Q: What are the target and the starting binder?

A: The target is HutX, a cytosolic heme carrier protein from Gammaproteobacteria: MTQPQLSLPGSDAKALMQLLATWDNTTTIVLHGGCVFEFKGPFPAGKEGEGYFNLDGPVPGFHGHIRLDAVDHIYLQSRQHRGRDSHAFCFQDKQGDNIFKVFLGRDSNGQLLESQLKTYLNIRDTLSLPNTGADQ

The starting design is a 92-residue minibinder: DIIVKLSSEVVKNKAGELLLVDYYAVQKGDNFSLKIIVSELEEVGGKLKKKKEKKVSKKELEEIFEQFKPQIMLLFMLTVRRLKEIEAAAKQ

Predicted starting complex, target first:
Amino acid sequence: MTQPQLSLPGSDAKALMQLLATWDNTTTIVLHGGCVFEFKGPFPAGKEGEGYFNLDGPVPGFHGHIRLDAVDHIYLQSRQHRGRDSHAFCFQDKQGDNIFKVFLGRDSNGQLLESQLKTYLNIRDTLSLPNTGADQ
Amino acid sequence: DIIVKLSSEVVKNKAGELLLVDYYAVQKGDNFSLKIIVSELEEVGGKLKKKKEKKVSKKELEEIFEQFKPQIMLLFMLTVRRLKEIEAAAKQ
């Protein structure tokens, strides 16, 4: 059974990262060459400059530079993991490969943080508004 | 006019009262604007229930908006873009 693929255009990446900078307990996964690096905690605040979104907030151990024109789109991934809902923003290149992912945060009981989930679902619902004239 | 709810947020004011803040995108013809409505909120039997609209100062409204600004502005932009797409598709 195939779900519709829902994506934001890469031009939304800055605004999305500005939102993510208000979130705690997220997991950012950087994928490269079959290796996975994980950053757990706040997503850093950033500023745009010289074609990058520069992650330079006061988050110890998490600093970086996101080349904005490398992000072709942001895929909204929703799936079940061990009986629990899992949601992530997947920043992808033109080939559809993940550059990095940001998973919604959880509380100490392992439950998705309600404010993050609500915002994610609002974004997803906005993107999935039906075209009622298309089914004929 | 087209009115689309962007989000509802629960906040606590300085007096410790719970408030519901509803954010809307409002389309009038080709113009889009953000509308914010603050309502009293109470807990009854473990459920939060919206009460009447509450007038708040301009300063308090600005503080409430700043708390959610990245979220609300992103949702507003996406909603405006989607409404324009739907309108364009309906004219074909």
């Amino acid at each position: 059974m195939t779900q519709p693929q829902l994506s934001l255009p890469g031009s939304d990446a800055k605004a999305l990262m500005q939102l993510l900078a208000t979130w705690d307990n997220t997991t950012t996964i950087v994928l490269h060459g079959g290796c996975v690096f994980e950053f757990k905690g706040p997503f850093p605040a950033g500023k745009e400059g010289e074609g990058y979104f520069n992650l330079d907030g006061p988050v110890p151990g998490f600093h970086g530079h996101i080349r904005l024109d490398a992000v072709d789109h942001i895929y909204l991934q929703s799936r079940q993991h061990r009986g629990r809902d899992s949601h992530a923003f997947c920043f992808q290149d033109k080939q559809g490969d993940n550059i990095f992912k940001v998973f919604l945060g959880r509380d100490s009981n392992g439950q998705l943080l309600e404010s993050q989930l609500k915002t994610y679902l609002n974004i997803r619902d906005t993107l999935s508004l039906p075209n009622t004239g298309a089914d004929q | 006019d087209i009115i689309v709810k962007l989000s509802s947020e629960v906040v606590k004011n300085k007096a410790g009262e719970l408030l519901l803040v509803d954010y809307y995108a409002v389309q009038k013809g080709d113009n889009f604007s953000l509308k914010i409505i603050v309502s009293e909120l109470e807990e009854v039997g473990g459920k939060l229930k919206k009460k009447k609209e509450k007038k708040v100062s301009k300063k308090e409204l600005e503080e409430i908006f700043e708390q959610f600004k990245p979220q609300i502005m992103l949702l507003f932009m996406l909603t405006v873009r989607r409404l324009k797409e739907i309108e364009a598709a309906a004219k074909q």

Q: Where do they meet?

A: The target's site is largely helical, with D12, L16 and L19 on one stretch and K118, T119, N122 and I123 on another, bordered by L8 and P9 on a strand and L129 in a loop. The binder meets it with its first helix and first strand. All structures and outcomes here come from computation, not measurement.

Q: Each round modifies the best design so far, the incumbent. Would you expect L6Q, in the binder's first strand, to help engagement?

A: No, predicted engagement is about the same, so the starting design stays. Both leucine and glutamine hydrogen-bond to target N122 through their backbone, which a side-chain replacement can leave intact.

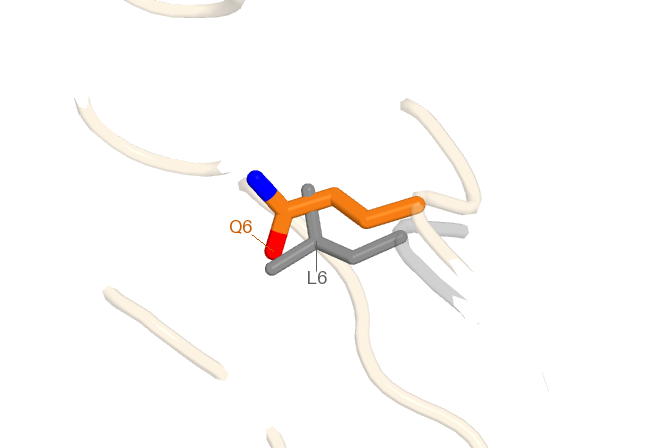
L6Q, with no target residue near enough to draw; close-ups show old side chains in gray, new ones in orange and target residues in blue. The close-ups each come from a single predicted structure, whose polar contacts are dashed; a bond that most other predictions lack is treated as absent in the text.

Q: Is a variant with P70A, M77R and L78I, all in the first helix, stronger or weaker than the incumbent?

A: Stronger, by prediction, and it becomes the incumbent. Where methionine only grazes target D12, R77 forms a salt bridge with it and hydrogen-bonds to the backbone of target S11. I78 keeps leucine's contact with target L8 and trades I123 for T126 and L127. A70 retains proline's contact with target L19 but loses T22, and the binder's L6 loses its backbone bond. Charge pairing and a different hydrophobic fit may both help, but no single replacement can take the credit.

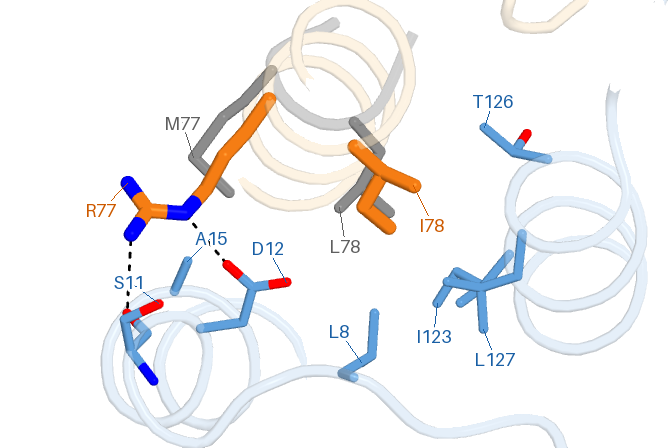
L78I and M77R near target L8, S11, D12, I123, T126 and L127.

Q: Would dropping the combination of K5V, R77K and R81K mean missing a better binder?

A: No, predicted binding declines. K77 keeps arginine's bonds to target S11 and D12, but K81 loses the salt bridge to D12 and only brushes P9. In the strand, V5 gives up a faint contact with target Q136. Lysine's shorter reach at 81 is a plausible cause, though this round does not isolate it.

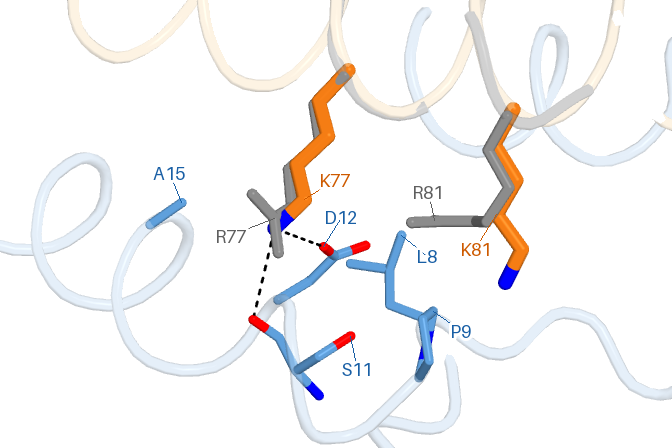
R77K and R81K near target P9, S11 and D12.

Q: Pick the word for E63D, in the first helix: stronger or weaker?

A: Neither; the prediction is about equal, and the incumbent stays. The acidic side chain gets shorter, but neither version makes steady contact with the target.

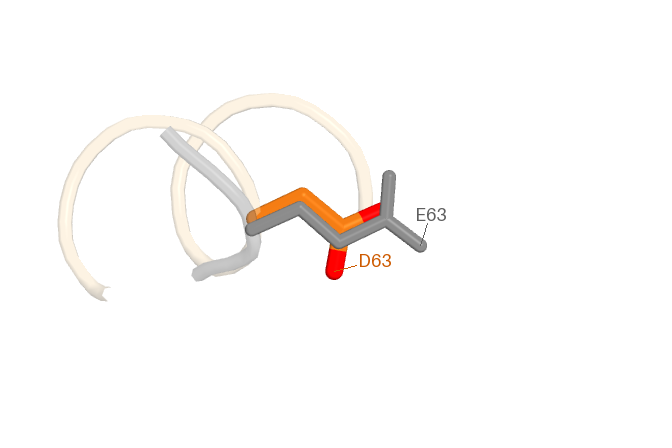
E63D, with no target residue near enough to draw.

Q: Quick check on R81L: gain, loss or wash?

A: A large predicted loss. Arginine lies against target P9 and forms a salt bridge with D12, while leucine holds neither. The binder's I86 also leaves target P130. This lone replacement suggests that position 81 needs a long side chain with a positive tip.

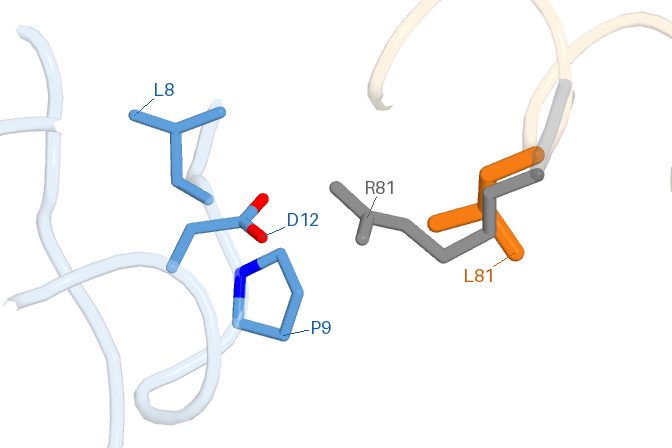
R81L near target L8, P9 and D12.

Q: How does S7A, in the first strand, compare with the incumbent?

A: It probably matches it, and is not kept. Removing the hydroxyl removes a hydrogen bond to target N122. Elsewhere, the binder's V4 gains contact with target L129 while I86 loses P130. The serine's bond appears dispensable.

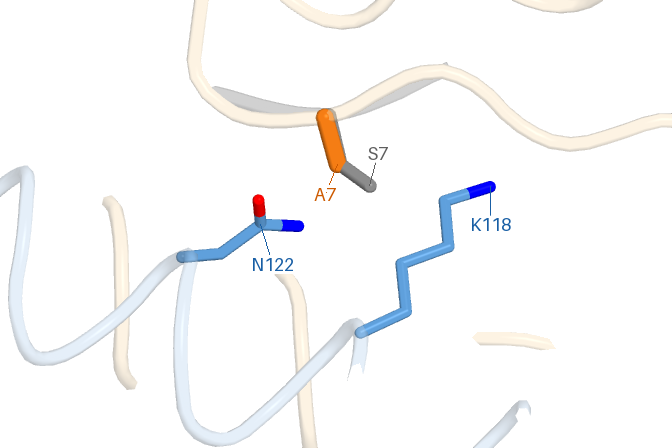
S7A near target K118 and N122.

Q: Would you expect V4I, L75S and R81E together to help?

A: No, they are predicted to hinder engagement severely. E81 loses arginine's contacts with target P9 and D12, and puts a negative charge near that aspartate. Small, polar S75 gives up leucine's packing against target N122 and I123. I4 merely shifts a glancing contact from target L129 to A134 and D135. Losing R81 is very costly by itself, so the other replacements cannot be judged here.

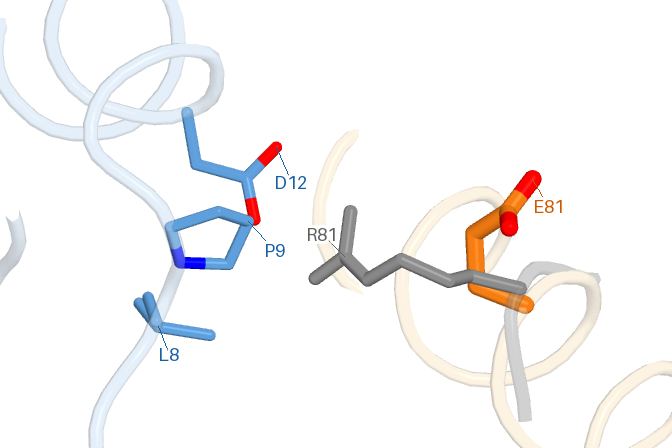
R81E near target L8, P9 and D12.

Q: Does I3L, in the first strand, make a stronger or a weaker binder?

A: Neither; modelled binding is equivalent, so the incumbent stays. Neither isomer holds onto the target. The binder's I86 again loses target P130, which suggests that this contact matters little.

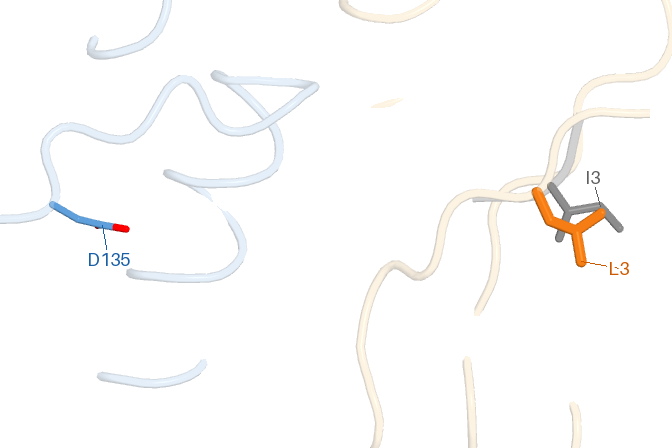
I3L near target D135.

Q: If I set aside S33T, in the third strand, do I miss a better binder?

A: No, it is expected to bind about the same. Threonine adds a methyl group at a position that has no lasting target contact before or after.

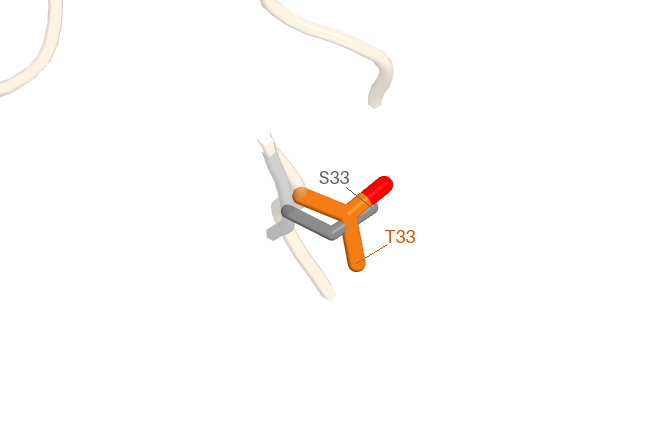
S33T, with no target residue near enough to draw.

Q: Stronger or weaker for S7F, Q71N and R77Q together?

A: Much weaker, the prediction says. F7 loses serine's hydrogen bond to target N122. The shorter N71 lets go of target T119 and rests against L19. Q77 hydrogen-bonds to target D12 but lacks the salt bridge and the bond to S11. The binder's L74 also moves from target I123 toward A15 and L19. Since alanine is tolerated at 7, any harm from phenylalanine may come from its bulk, but the blame cannot be apportioned.

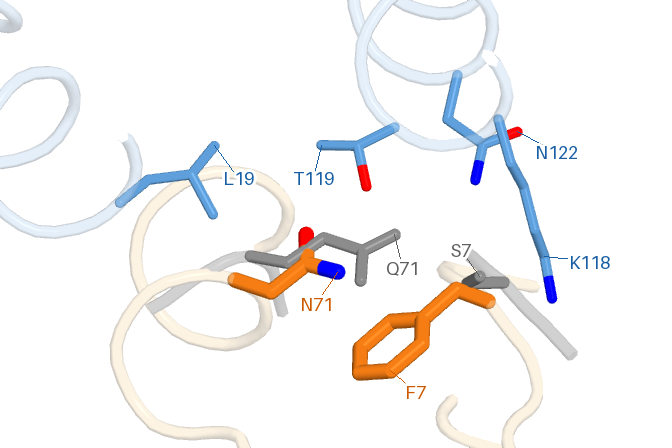
Q71N and S7F near target L19, K118, T119 and N122.

Q: R77T: gain, loss or wash?

A: A predicted wash, and arginine stays. Threonine only skims target D12, with no salt bridge and no bond to the S11 backbone. Those bonds look valuable, yet they seem far less necessary than the contacts of the binder's R81.

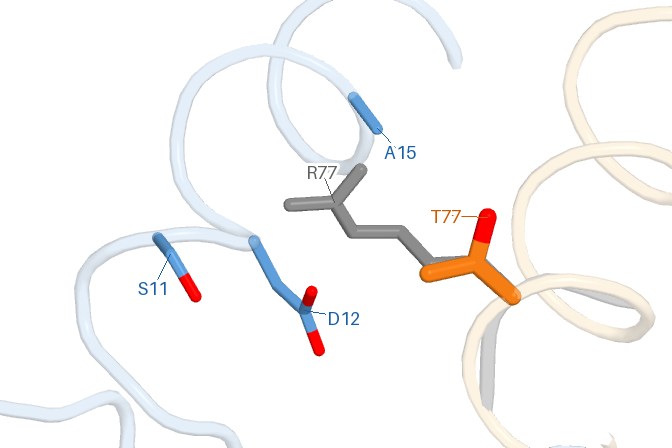
R77T near target S11, D12 and A15.

Q: How does R77L compare with the incumbent?

A: It probably underperforms it. Leucine loses the same bonds and only lightly touches target D12 and A15. Because threonine is tolerated, the missing bonds are an incomplete explanation. A larger, wholly nonpolar side chain may be a poor neighbor for the charged aspartate.

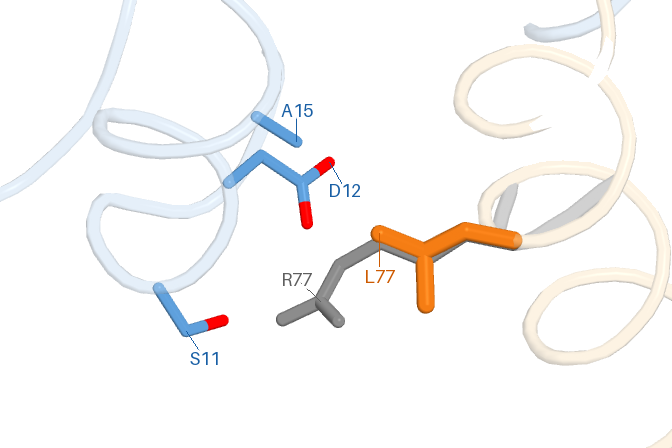
R77L near target S11, D12 and A15.

Q: Would you expect I78A to help?

A: No, it should hinder engagement. Isoleucine fits against target L8, T126 and L127, whereas alanine hardly reaches L8 and T126. The binder's R77 also loses its bond to target S11. This mostly hydrophobic patch seems to need a larger side chain to fill it.

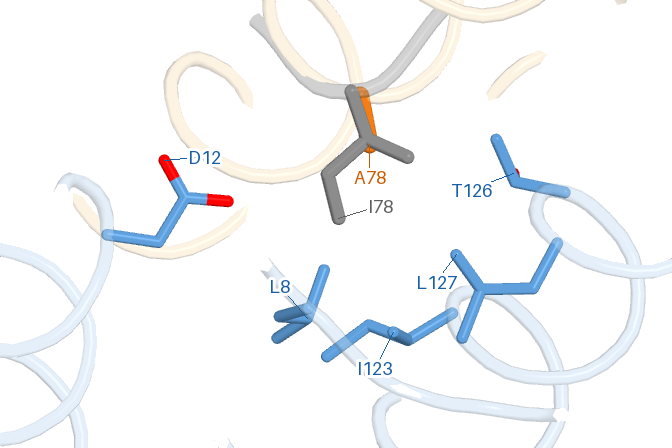
I78A near target L8, I123, T126 and L127.

Q: Do A70S, L74W and R82M together give a stronger or a weaker binder?

A: A far weaker one is predicted, with no reliable bound arrangement from which to read new contacts. In the incumbent, A70 touches target L19, L74 nestles against target L16 and I123, and R82 hydrogen-bonds to the backbone of target L127 and L129. Tryptophan may be too bulky, and methionine cannot donate those bonds, but either explanation is conjecture.

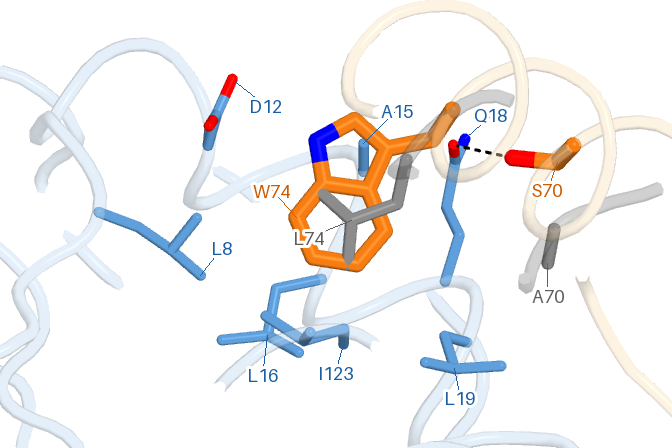
L74W and A70S near target L8, D12, L16, L19 and I123.

Q: Would passing over Q71L mean missing a better binder?

A: No, computed binding is about the same, and glutamine stays. Leucine loses the hydrogen bond to target T119 but still packs against it and adds L19, while the binder's L6 regains its backbone bond to target N122. These gains may offset the loss.

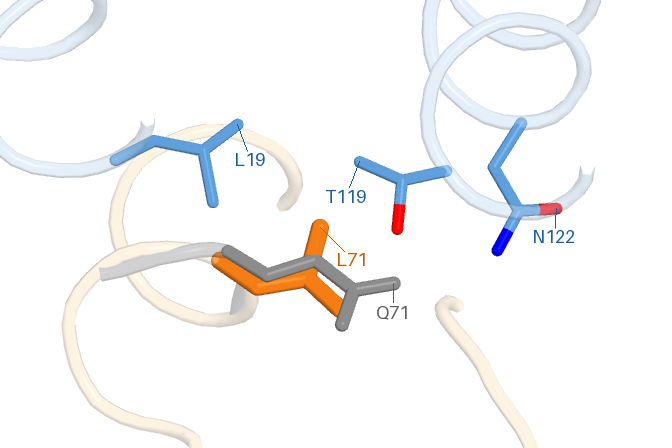
Q71L near target L19, T119 and N122.

Q: Stronger or weaker for T79A, in the first helix?

A: Stronger in the prediction, making it the new incumbent. Threonine only grazes target T126, and alanine grazes T126 and L129, so direct contacts explain little. However, the binder's V4 and I86 now both pack against target L129. The smaller side chain may let that loop settle closer, and alanine also suits a helix better than branched threonine does.

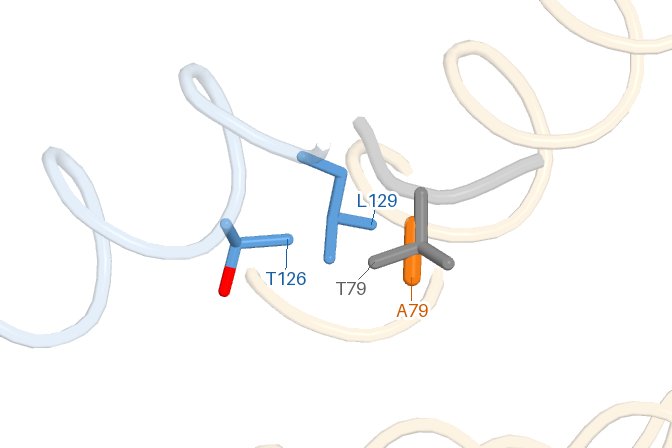
T79A near target T126 and L129.

Q: S8G, L74V and R77E together: gain, loss or wash?

A: A predicted loss. In the strand, G8 preserves serine's backbone bond to target K118. The shorter V74 keeps target I123 but exchanges D12 and L16 for A15 and L19. E77 loses arginine's bonds to target S11 and D12. Charge repulsion, altered packing or glycine's flexibility could each contribute.

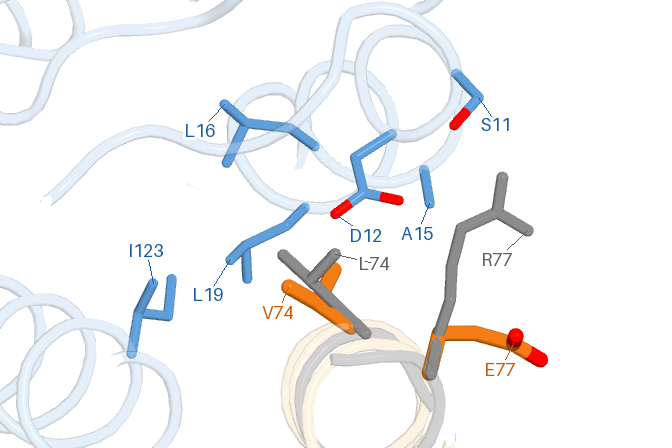
L74V and R77E near target S11, D12, A15, L16, L19 and I123.

Q: How does A70W compare with the incumbent?

A: It probably matches it, so alanine stays. Tryptophan extends the contact from target L19 to Q18 and T22. There seems to be room for a large ring, but covering more surface here brings no predicted benefit.

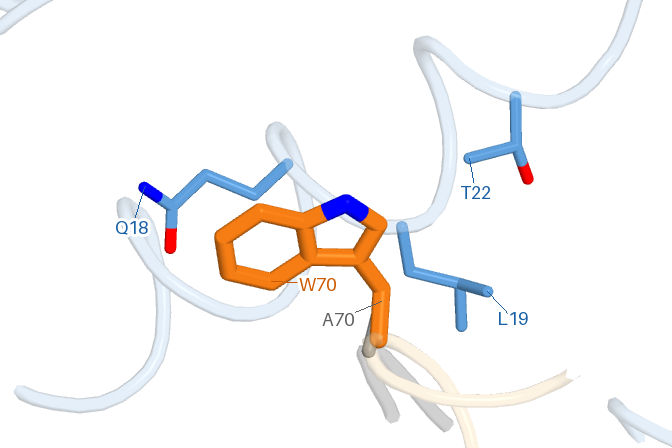
A70W near target Q18, L19 and T22.

Q: Which design is best overall?

A: The one carrying P70A, M77R, L78I and T79A. It has a confidently modelled interface and is predicted to bind far better than the start: DIIVKLSSEVVKNKAGELLLVDYYAVQKGDNFSLKIIVSELEEVGGKLKKKKEKKVSKKELEEIFEQFKAQIMLLFRIAVRRLKEIEAAAKQ

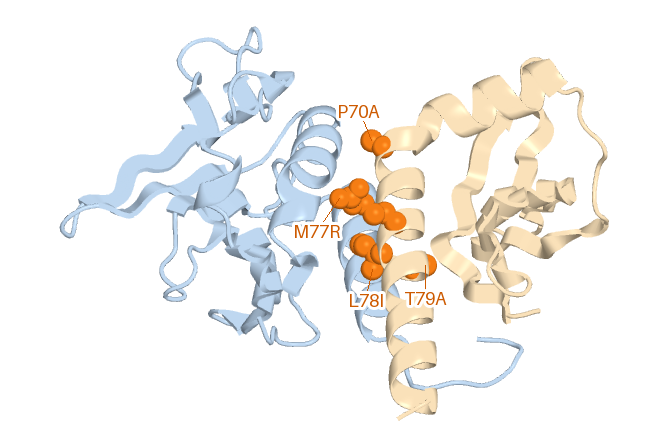
The final complex, with the target in pale blue, the binder in pale orange and side chains that differ from the start as orange spheres.

Q: What does this target want from a binder?

A: The predictions favor a helix that combines positive charge near target D12 with snug hydrophobic packing. The clearest preferences are arginine at binder position 81, reaching target P9 and D12; a substantial hydrophobic residue such as isoleucine at 78, against target L8, T126 and L127; and a small alanine at 79, beside target L129.

The best model also has leucines at 74 and 75 against target I123, and R82 bonding to the target backbone at L127 and L129, though these are only ever replaced in combinations. The binder's strand adds bonds from S7, S8 and E9 to target N122 and K118. There is more freedom at binder position 77, which takes arginine or threonine, at 70, which takes alanine or tryptophan, and at 71, which takes glutamine or leucine.

The predictions argue against giving up R81, shrinking I78 to alanine or placing leucine at 77, and, less certainly, against acidic side chains facing target D12.